The starting design is an 81-residue minibinder set against the lipoyl-binding domain of the dihydrolipoyllysine-residue acetyltransferase component of pyruvate dehydrogenase complex from Azotobacter vinelandii.

Target sequence: PQEVKVPDIGSAGKARVIEVLVKAGDQVQAEQSLIVLESDKASMEIPSPAAGVVESVAVQLNAEVGTGDQILTLR

Starting design: SNDLPEEIIQAFRRLRRYLRRQAKRDPKFAGHRLAYDDDEDRGVILFTLIARSGGIIEQLAAPADDVAAQNRPIRTLRRLL

The binder's first strand pairs with the target through backbone hydrogen bonds, running alongside target K41 to E45. Its first helix presents R13, R16 and R20 to target E38, E45 and E19, while R33 forms a salt bridge with target E31. Target residues are always marked as such, and all others are the binder's. Every structure and outcome here is a model's prediction, with nothing measured by experiment.

## Variant 1: D3A, D37E, E40D

Should the combination of D3A, D37E and E40D be avoided?

Result: No, it slightly boosts predicted binding. Alanine at position 3 still rests against target D40 but no longer puts a negative charge beside it. Position 37 stays peripheral, and the shorter acid at 40 loses its salt bridge to target K41 in this model. Reduced repulsion is a plausible cause, though no substitution is isolated. All three enter the working design, the best sequence so far.

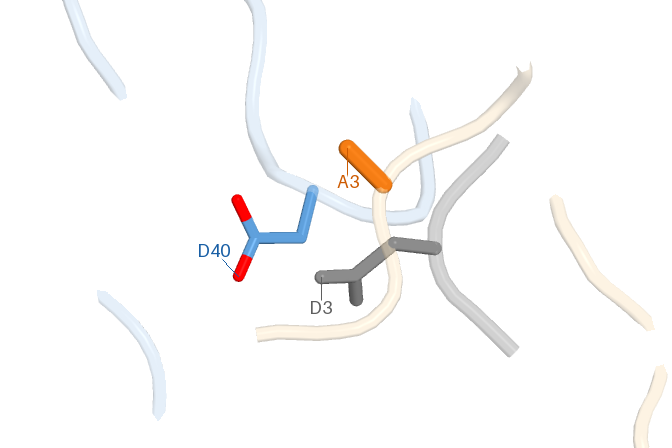
D3A beside target D40, with the old side chain gray, the new one orange and the target residue blue. Only one of the repeated predictions is pictured each time, with dashes for its possible hydrogen bonds; a bond that most other predictions lack is treated as absent in the text.

## Variant 2: L4V

How does L4V alter the interaction with the target?

Result: The predicted interaction is slightly enhanced. Both residues make a backbone hydrogen bond from this loop to target D40 and lie against target K41. The contacts do not explain the gain, though the more compact valine may fit more easily. L4V is kept.

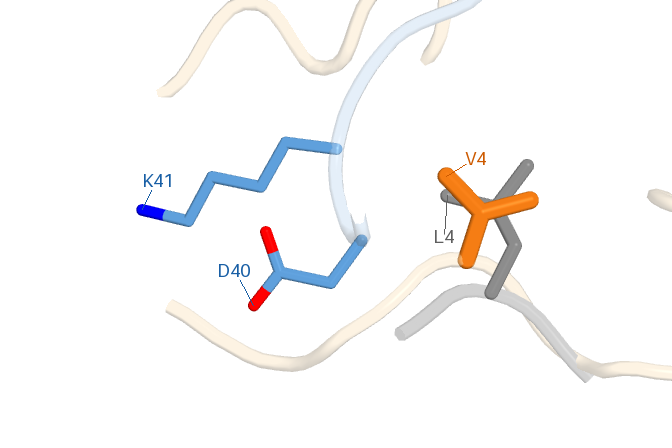
L4V with target D40 and K41.

## Variant 3: D26N, A35F, D38L

Hypothetically, would D26N, A35F and D38L together make binding worse or better?

Result: Slightly worse, by prediction. On the first strand, F35 presses against target M44, which alanine only grazes, and L38 keeps the aspartate's contacts with target K41. Loop position 26 has no lasting target contact. Nothing here identifies the cause, and the working design stands.

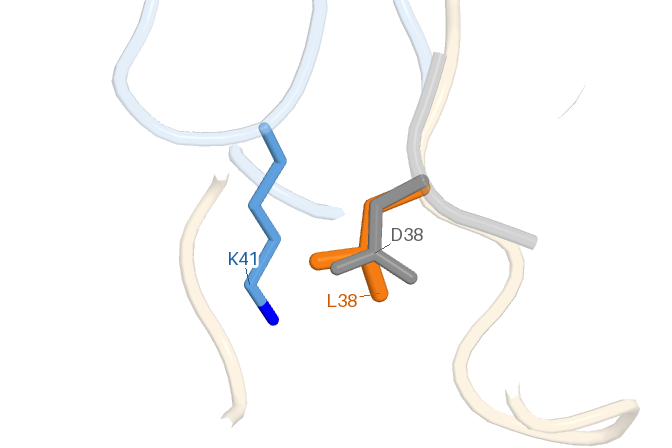
D38L next to target K41.

## Variant 4: D38L

Would D38L alone make the binder better?

Result: Probably, yes, by a small predicted margin. The backbone hydrogen bond and packing with target K41 persist, and A35 now settles against target M44. Leucine may suit the hydrocarbon stem of the lysine. D38L is carried forward, and the previous setback seems to stem from D26N, A35F or the combination.

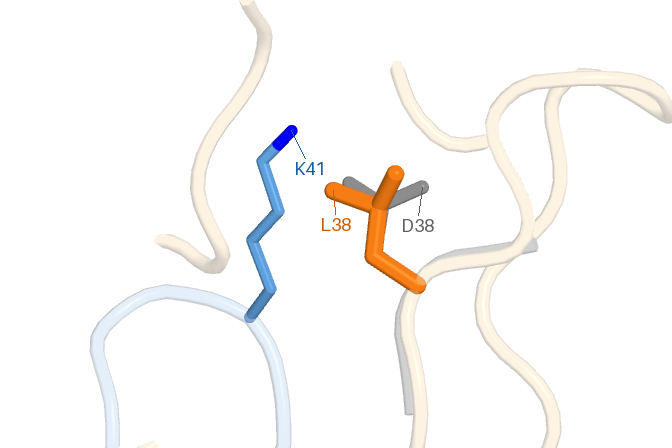
D38L as a single substitution, with target K41.

## Variant 5: I9A

Should I9A be avoided?

Result: No, it boosts computed binding. Either residue at this first-helix position only brushes target E38, but with alanine present, R13 gains packing against target I18. Shedding isoleucine's bulk may help the helix settle, although the new contact need not be the cause. I9A joins the working design.

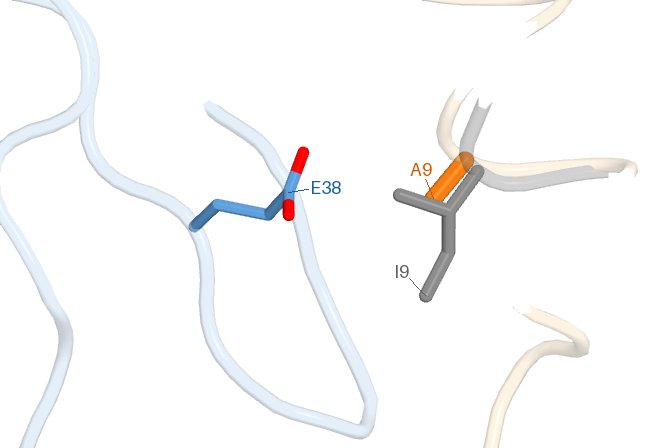
I9A near target E38.

## Variant 6: R20V

What does R20V do to the interaction?

Result: It leaves the predicted interaction about the same. Valine gives up the salt bridge to target E19. R16 takes over that partner, releasing its own salt bridge to target E45 and hydrogen bond to target S43, a switch that may cushion the loss. The working design keeps R20.

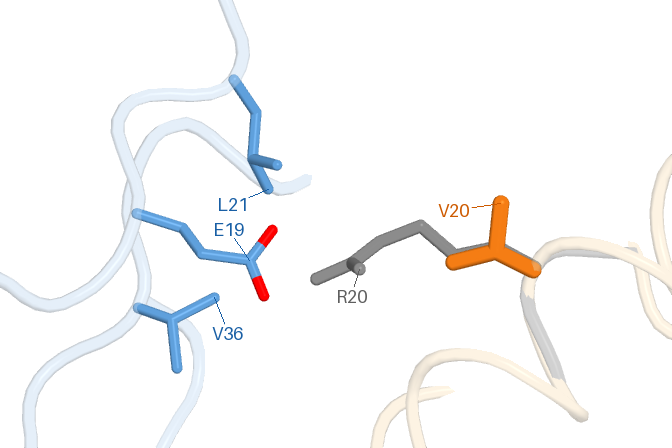
R20V with target E19, L21 and V36.

## Variant 7: Y36L

Would Y36L make this design worse or better at binding?

Result: Neither, in the model. Tyrosine lies across target K41, A42 and S43. Leucine loses that packing, and E37 loses touch with target A42, but the backbone hydrogen bond to target S43 survives. F12 now meets that serine, perhaps compensating. Y36 stays.

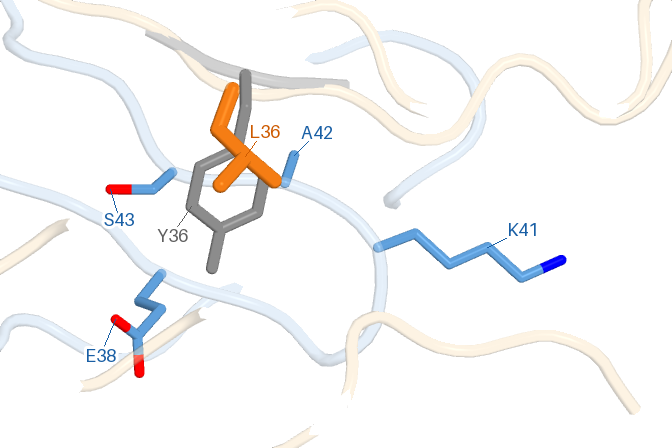
Y36L with target E38, K41, A42 and S43.

## Variant 8: R33I

Would R33I improve the binder?

Result: Probably not; predicted binding is worse. Arginine holds target E31 by both a salt bridge and a hydrogen bond to its backbone, and leans on target E45 and P47. Isoleucine retains only the packing against target E45, and neighboring L34 loses its backbone hydrogen bond to that residue. R52 picks up contacts with target E31 and Q32, apparently too little to replace a long, charged side chain. R33 is retained.

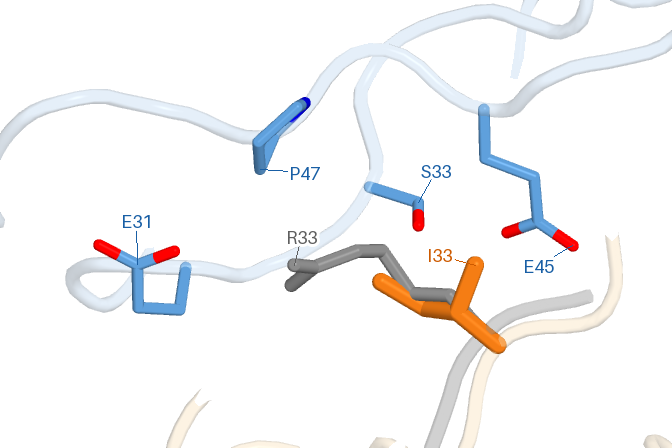
R33I among target E31, S33, E45 and P47.

## Variant 9: A9R, R13Y, R33Y

Should A9R, R13Y and R33Y together be avoided?

Result: Yes, predicted binding drops sharply. R9 takes over the salt bridge to target E38, while Y13 hydrogen-bonds to that glutamate and still touches target I18. Y33 loses target E31 and P47, as isoleucine does, which makes it a suspect, though the blame cannot be divided. A3, V4 and R16 also lose packing, while R20 gains a salt bridge to target E45. The set is dropped.

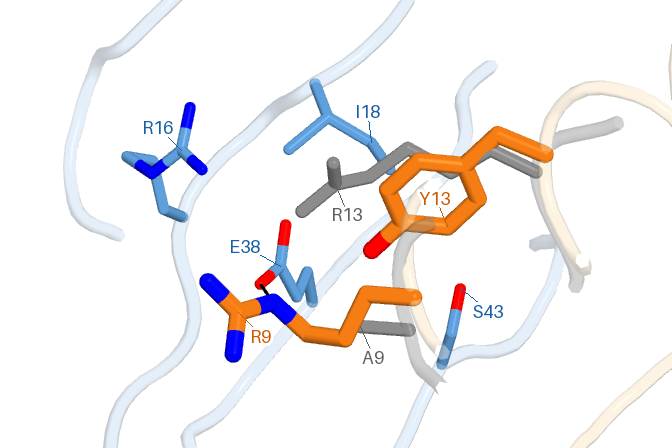
R13Y and A9R with target R16, I18, E38 and S43.

## Variant 10: A3Y, Y36I, D40Q

How do A3Y, Y36I and D40Q change the interaction?

Result: The modelled interaction is diminished. Y3 touches target D40 as alanine does, while I36 holds target S43 but lets go of target K41 and A42. The binder's D40 forms a salt bridge with target K41 in the current working design, and neutral glutamine cannot. A looser grip around that lysine may be responsible. None of the three is kept.

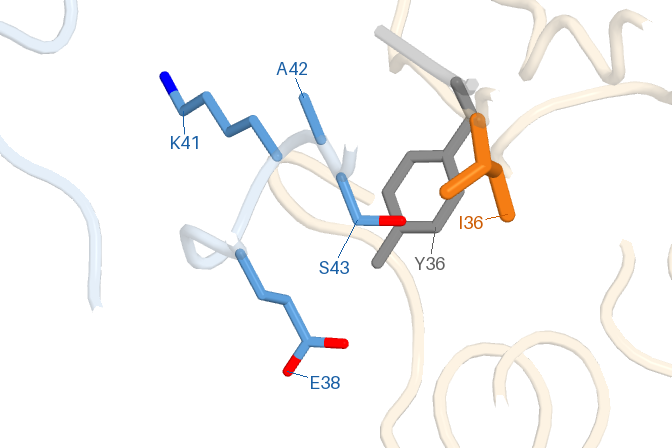
Y36I with target E38, K41, A42 and S43.

## Variant 11: A62G

Hypothetically, would A62G weaken or strengthen binding?

Result: Neither, according to the prediction. Position 62 sits on the third strand, where neither residue keeps contact with the target. R33 loses its packing against target P47 at no evident cost. A62 remains.

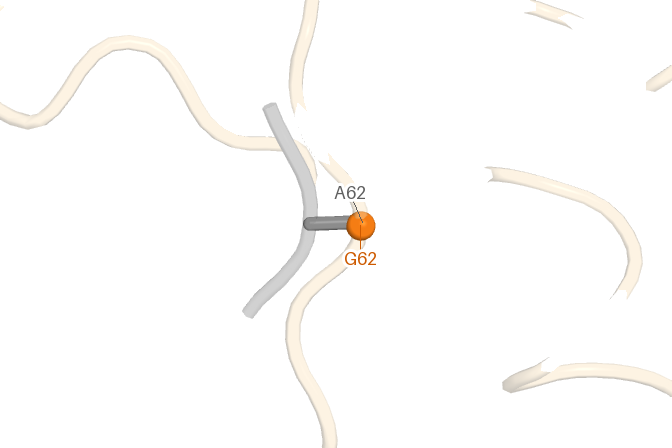
A62G, with no target residue near enough to draw.

## Variant 12: N2D, V4I, G55N

Would N2D, V4I and G55N make the binder better?

Result: Probably not; computed binding looks unchanged. Isoleucine, branched near the backbone like valine, preserves the hydrogen bond to target D40 and the packing against target K41. Position 2 only skims the target, and loop position 55 makes no consistent contact. The working design is unchanged.

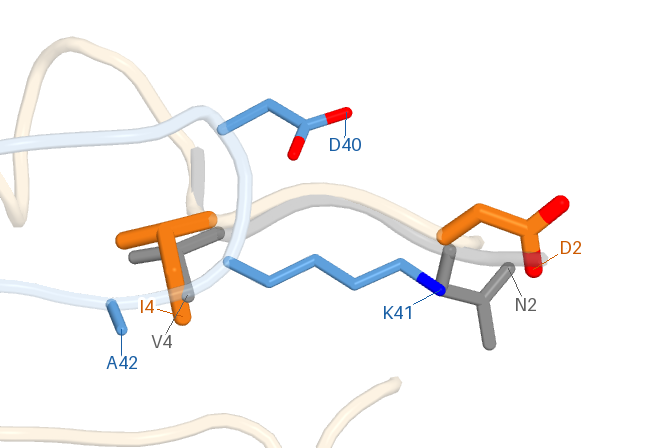
V4I and N2D with target D40, K41 and A42.

## Variant 13: V4Y

Should V4Y be avoided?

Result: Yes, predicted binding falls steeply. Tyrosine keeps the backbone hydrogen bond to target D40 but no longer nestles against target K41. A3 and E37 also lose their packing against target D40 and A42, respectively. Since leucine, valine and isoleucine all maintain the lysine contact, the aromatic ring is probably too bulky here. V4 stays.

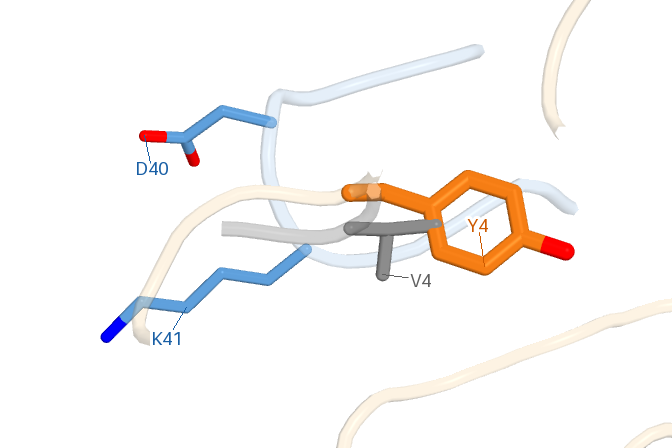
V4Y beside target D40 and K41.

## Variant 14: N2D

How does N2D alone affect the interaction?

Result: The predicted interaction is essentially unaltered. Asparagine grazes target K41, and aspartate grazes both target D40 and K41, presumably too lightly for the new charge to matter. N2D is not adopted.

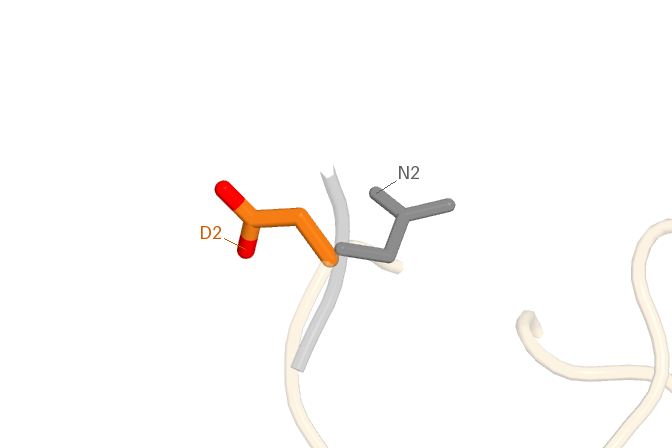
N2D, with no target residue within drawing range.

## Variant 15: A35D, D40E, N71L

Would A35D, D40E and N71L leave binding worse or better?

Result: Neither better nor worse, as modelled. D35 adds packing against target M44 and a hydrogen bond to the backbone of target E45. E40 keeps the salt bridge to target K41 and adds packing, while position 71, on the second helix, has no stable target contact. The cost of pulling a charged group out of water may offset the extra contacts. The set is left out.

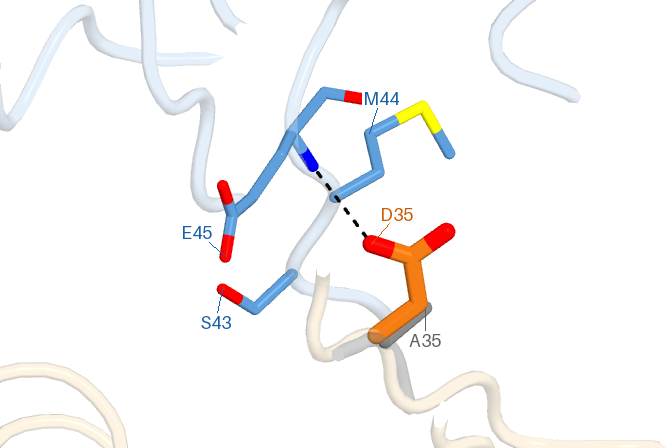
A35D with target S43, M44 and E45.

## Variant 16: A9V

Would A9V make the binder better?

Result: Probably not; expected binding looks unchanged. Valine, like alanine, hardly reaches target E38. R13 loses its packing against target I18 without a clear penalty, so that contact alone is unlikely to explain the benefit of I9A. Being smaller than isoleucine may be enough. A9 is retained.

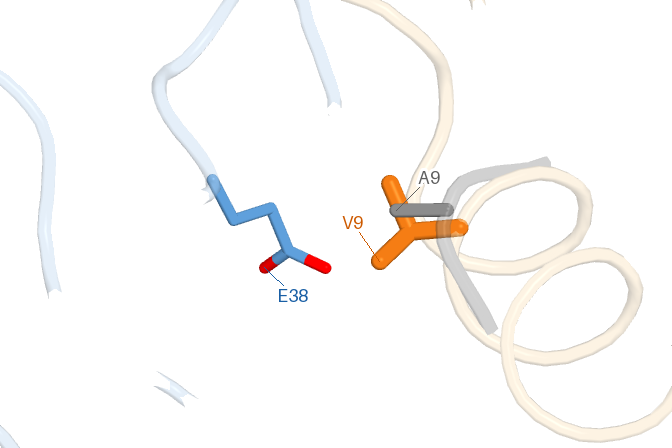
A9V near target E38.

## Variant 17: R16L

Is R16L a substitution to avoid?

Result: Yes, predicted binding drops. Arginine lies against target V36 and E45, hydrogen-bonds to target S43 and forms a salt bridge with target E45. Leucine keeps only the packing against that glutamate. F12 and R20 gain contacts with target S43 and L21, but the site seems to need arginine's reach and polar tip. R16 stays.

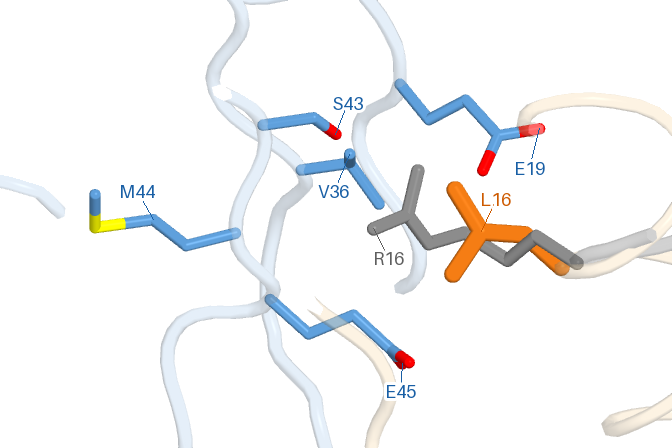
R16L with target E19, V36, S43, M44 and E45.

## Variant 18: N2Y, R16V, Y36Q

How do N2Y, R16V and Y36Q alter the interaction?

Result: The predicted interaction is greatly diminished. V16 loses the same contacts as leucine, and Q36 keeps only its backbone hydrogen bond to target S43. Y2 adds a backbone hydrogen bond to target K41, and R17 replaces R20 as the partner of target E19. Weakening helix and strand contacts together may compound the damage, though no single effect is isolated. The variant is set aside.

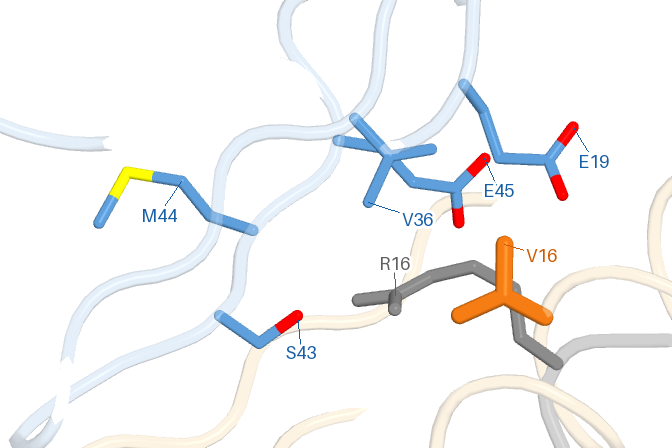
R16V with target E19, V36, S43, M44 and E45.

## The overall best design

The top-ranked design is variant 5, carrying D3A, L4V, I9A, D37E, D38L and E40D. It is predicted to bind far better than the start, and its interface is modelled with confidence.

Final sequence: SNAVPEEIAQAFRRLRRYLRRQAKRDPKFAGHRLAYELDDDRGVILFTLIARSGGIIEQLAAPADDVAAQNRPIRTLRRLL

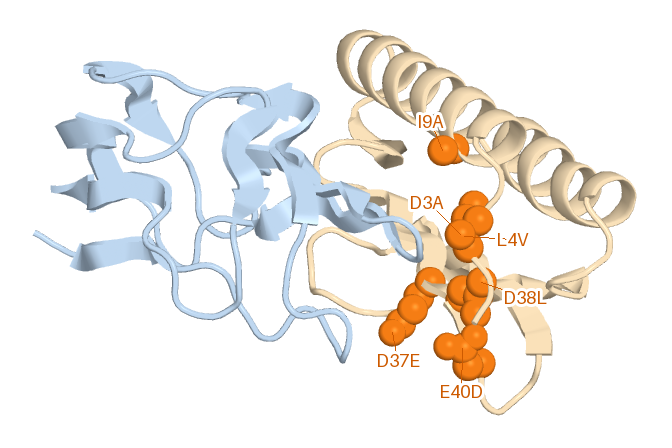
The final complex, with the target pale blue, the binder pale orange and side chains that differ from the start as orange spheres.

## What this target wants

The predictions favor a binder strand paired with the backbone of target K41 and S43, supported by arginines facing the target's glutamates. R16 and R33 have the clearest support, since a hydrophobic replacement at either lowers predicted binding. R13 pairs with target E38 but is never tested alone, while R20 tolerates valine and Y36 tolerates leucine.

Around target D40 and K41, the models favor a compact aliphatic residue at position 4 and leucine over aspartate at 38. Alanine at 3 and an acid at 40 also appear suitable, on evidence from grouped substitutions only. In the helix, position 9 does best with a small residue such as alanine or valine.

The predictions argue against tyrosine at position 4, against giving up the arginine at 16 or 33, and, more tentatively, against stripping several contacts from target K41 at once.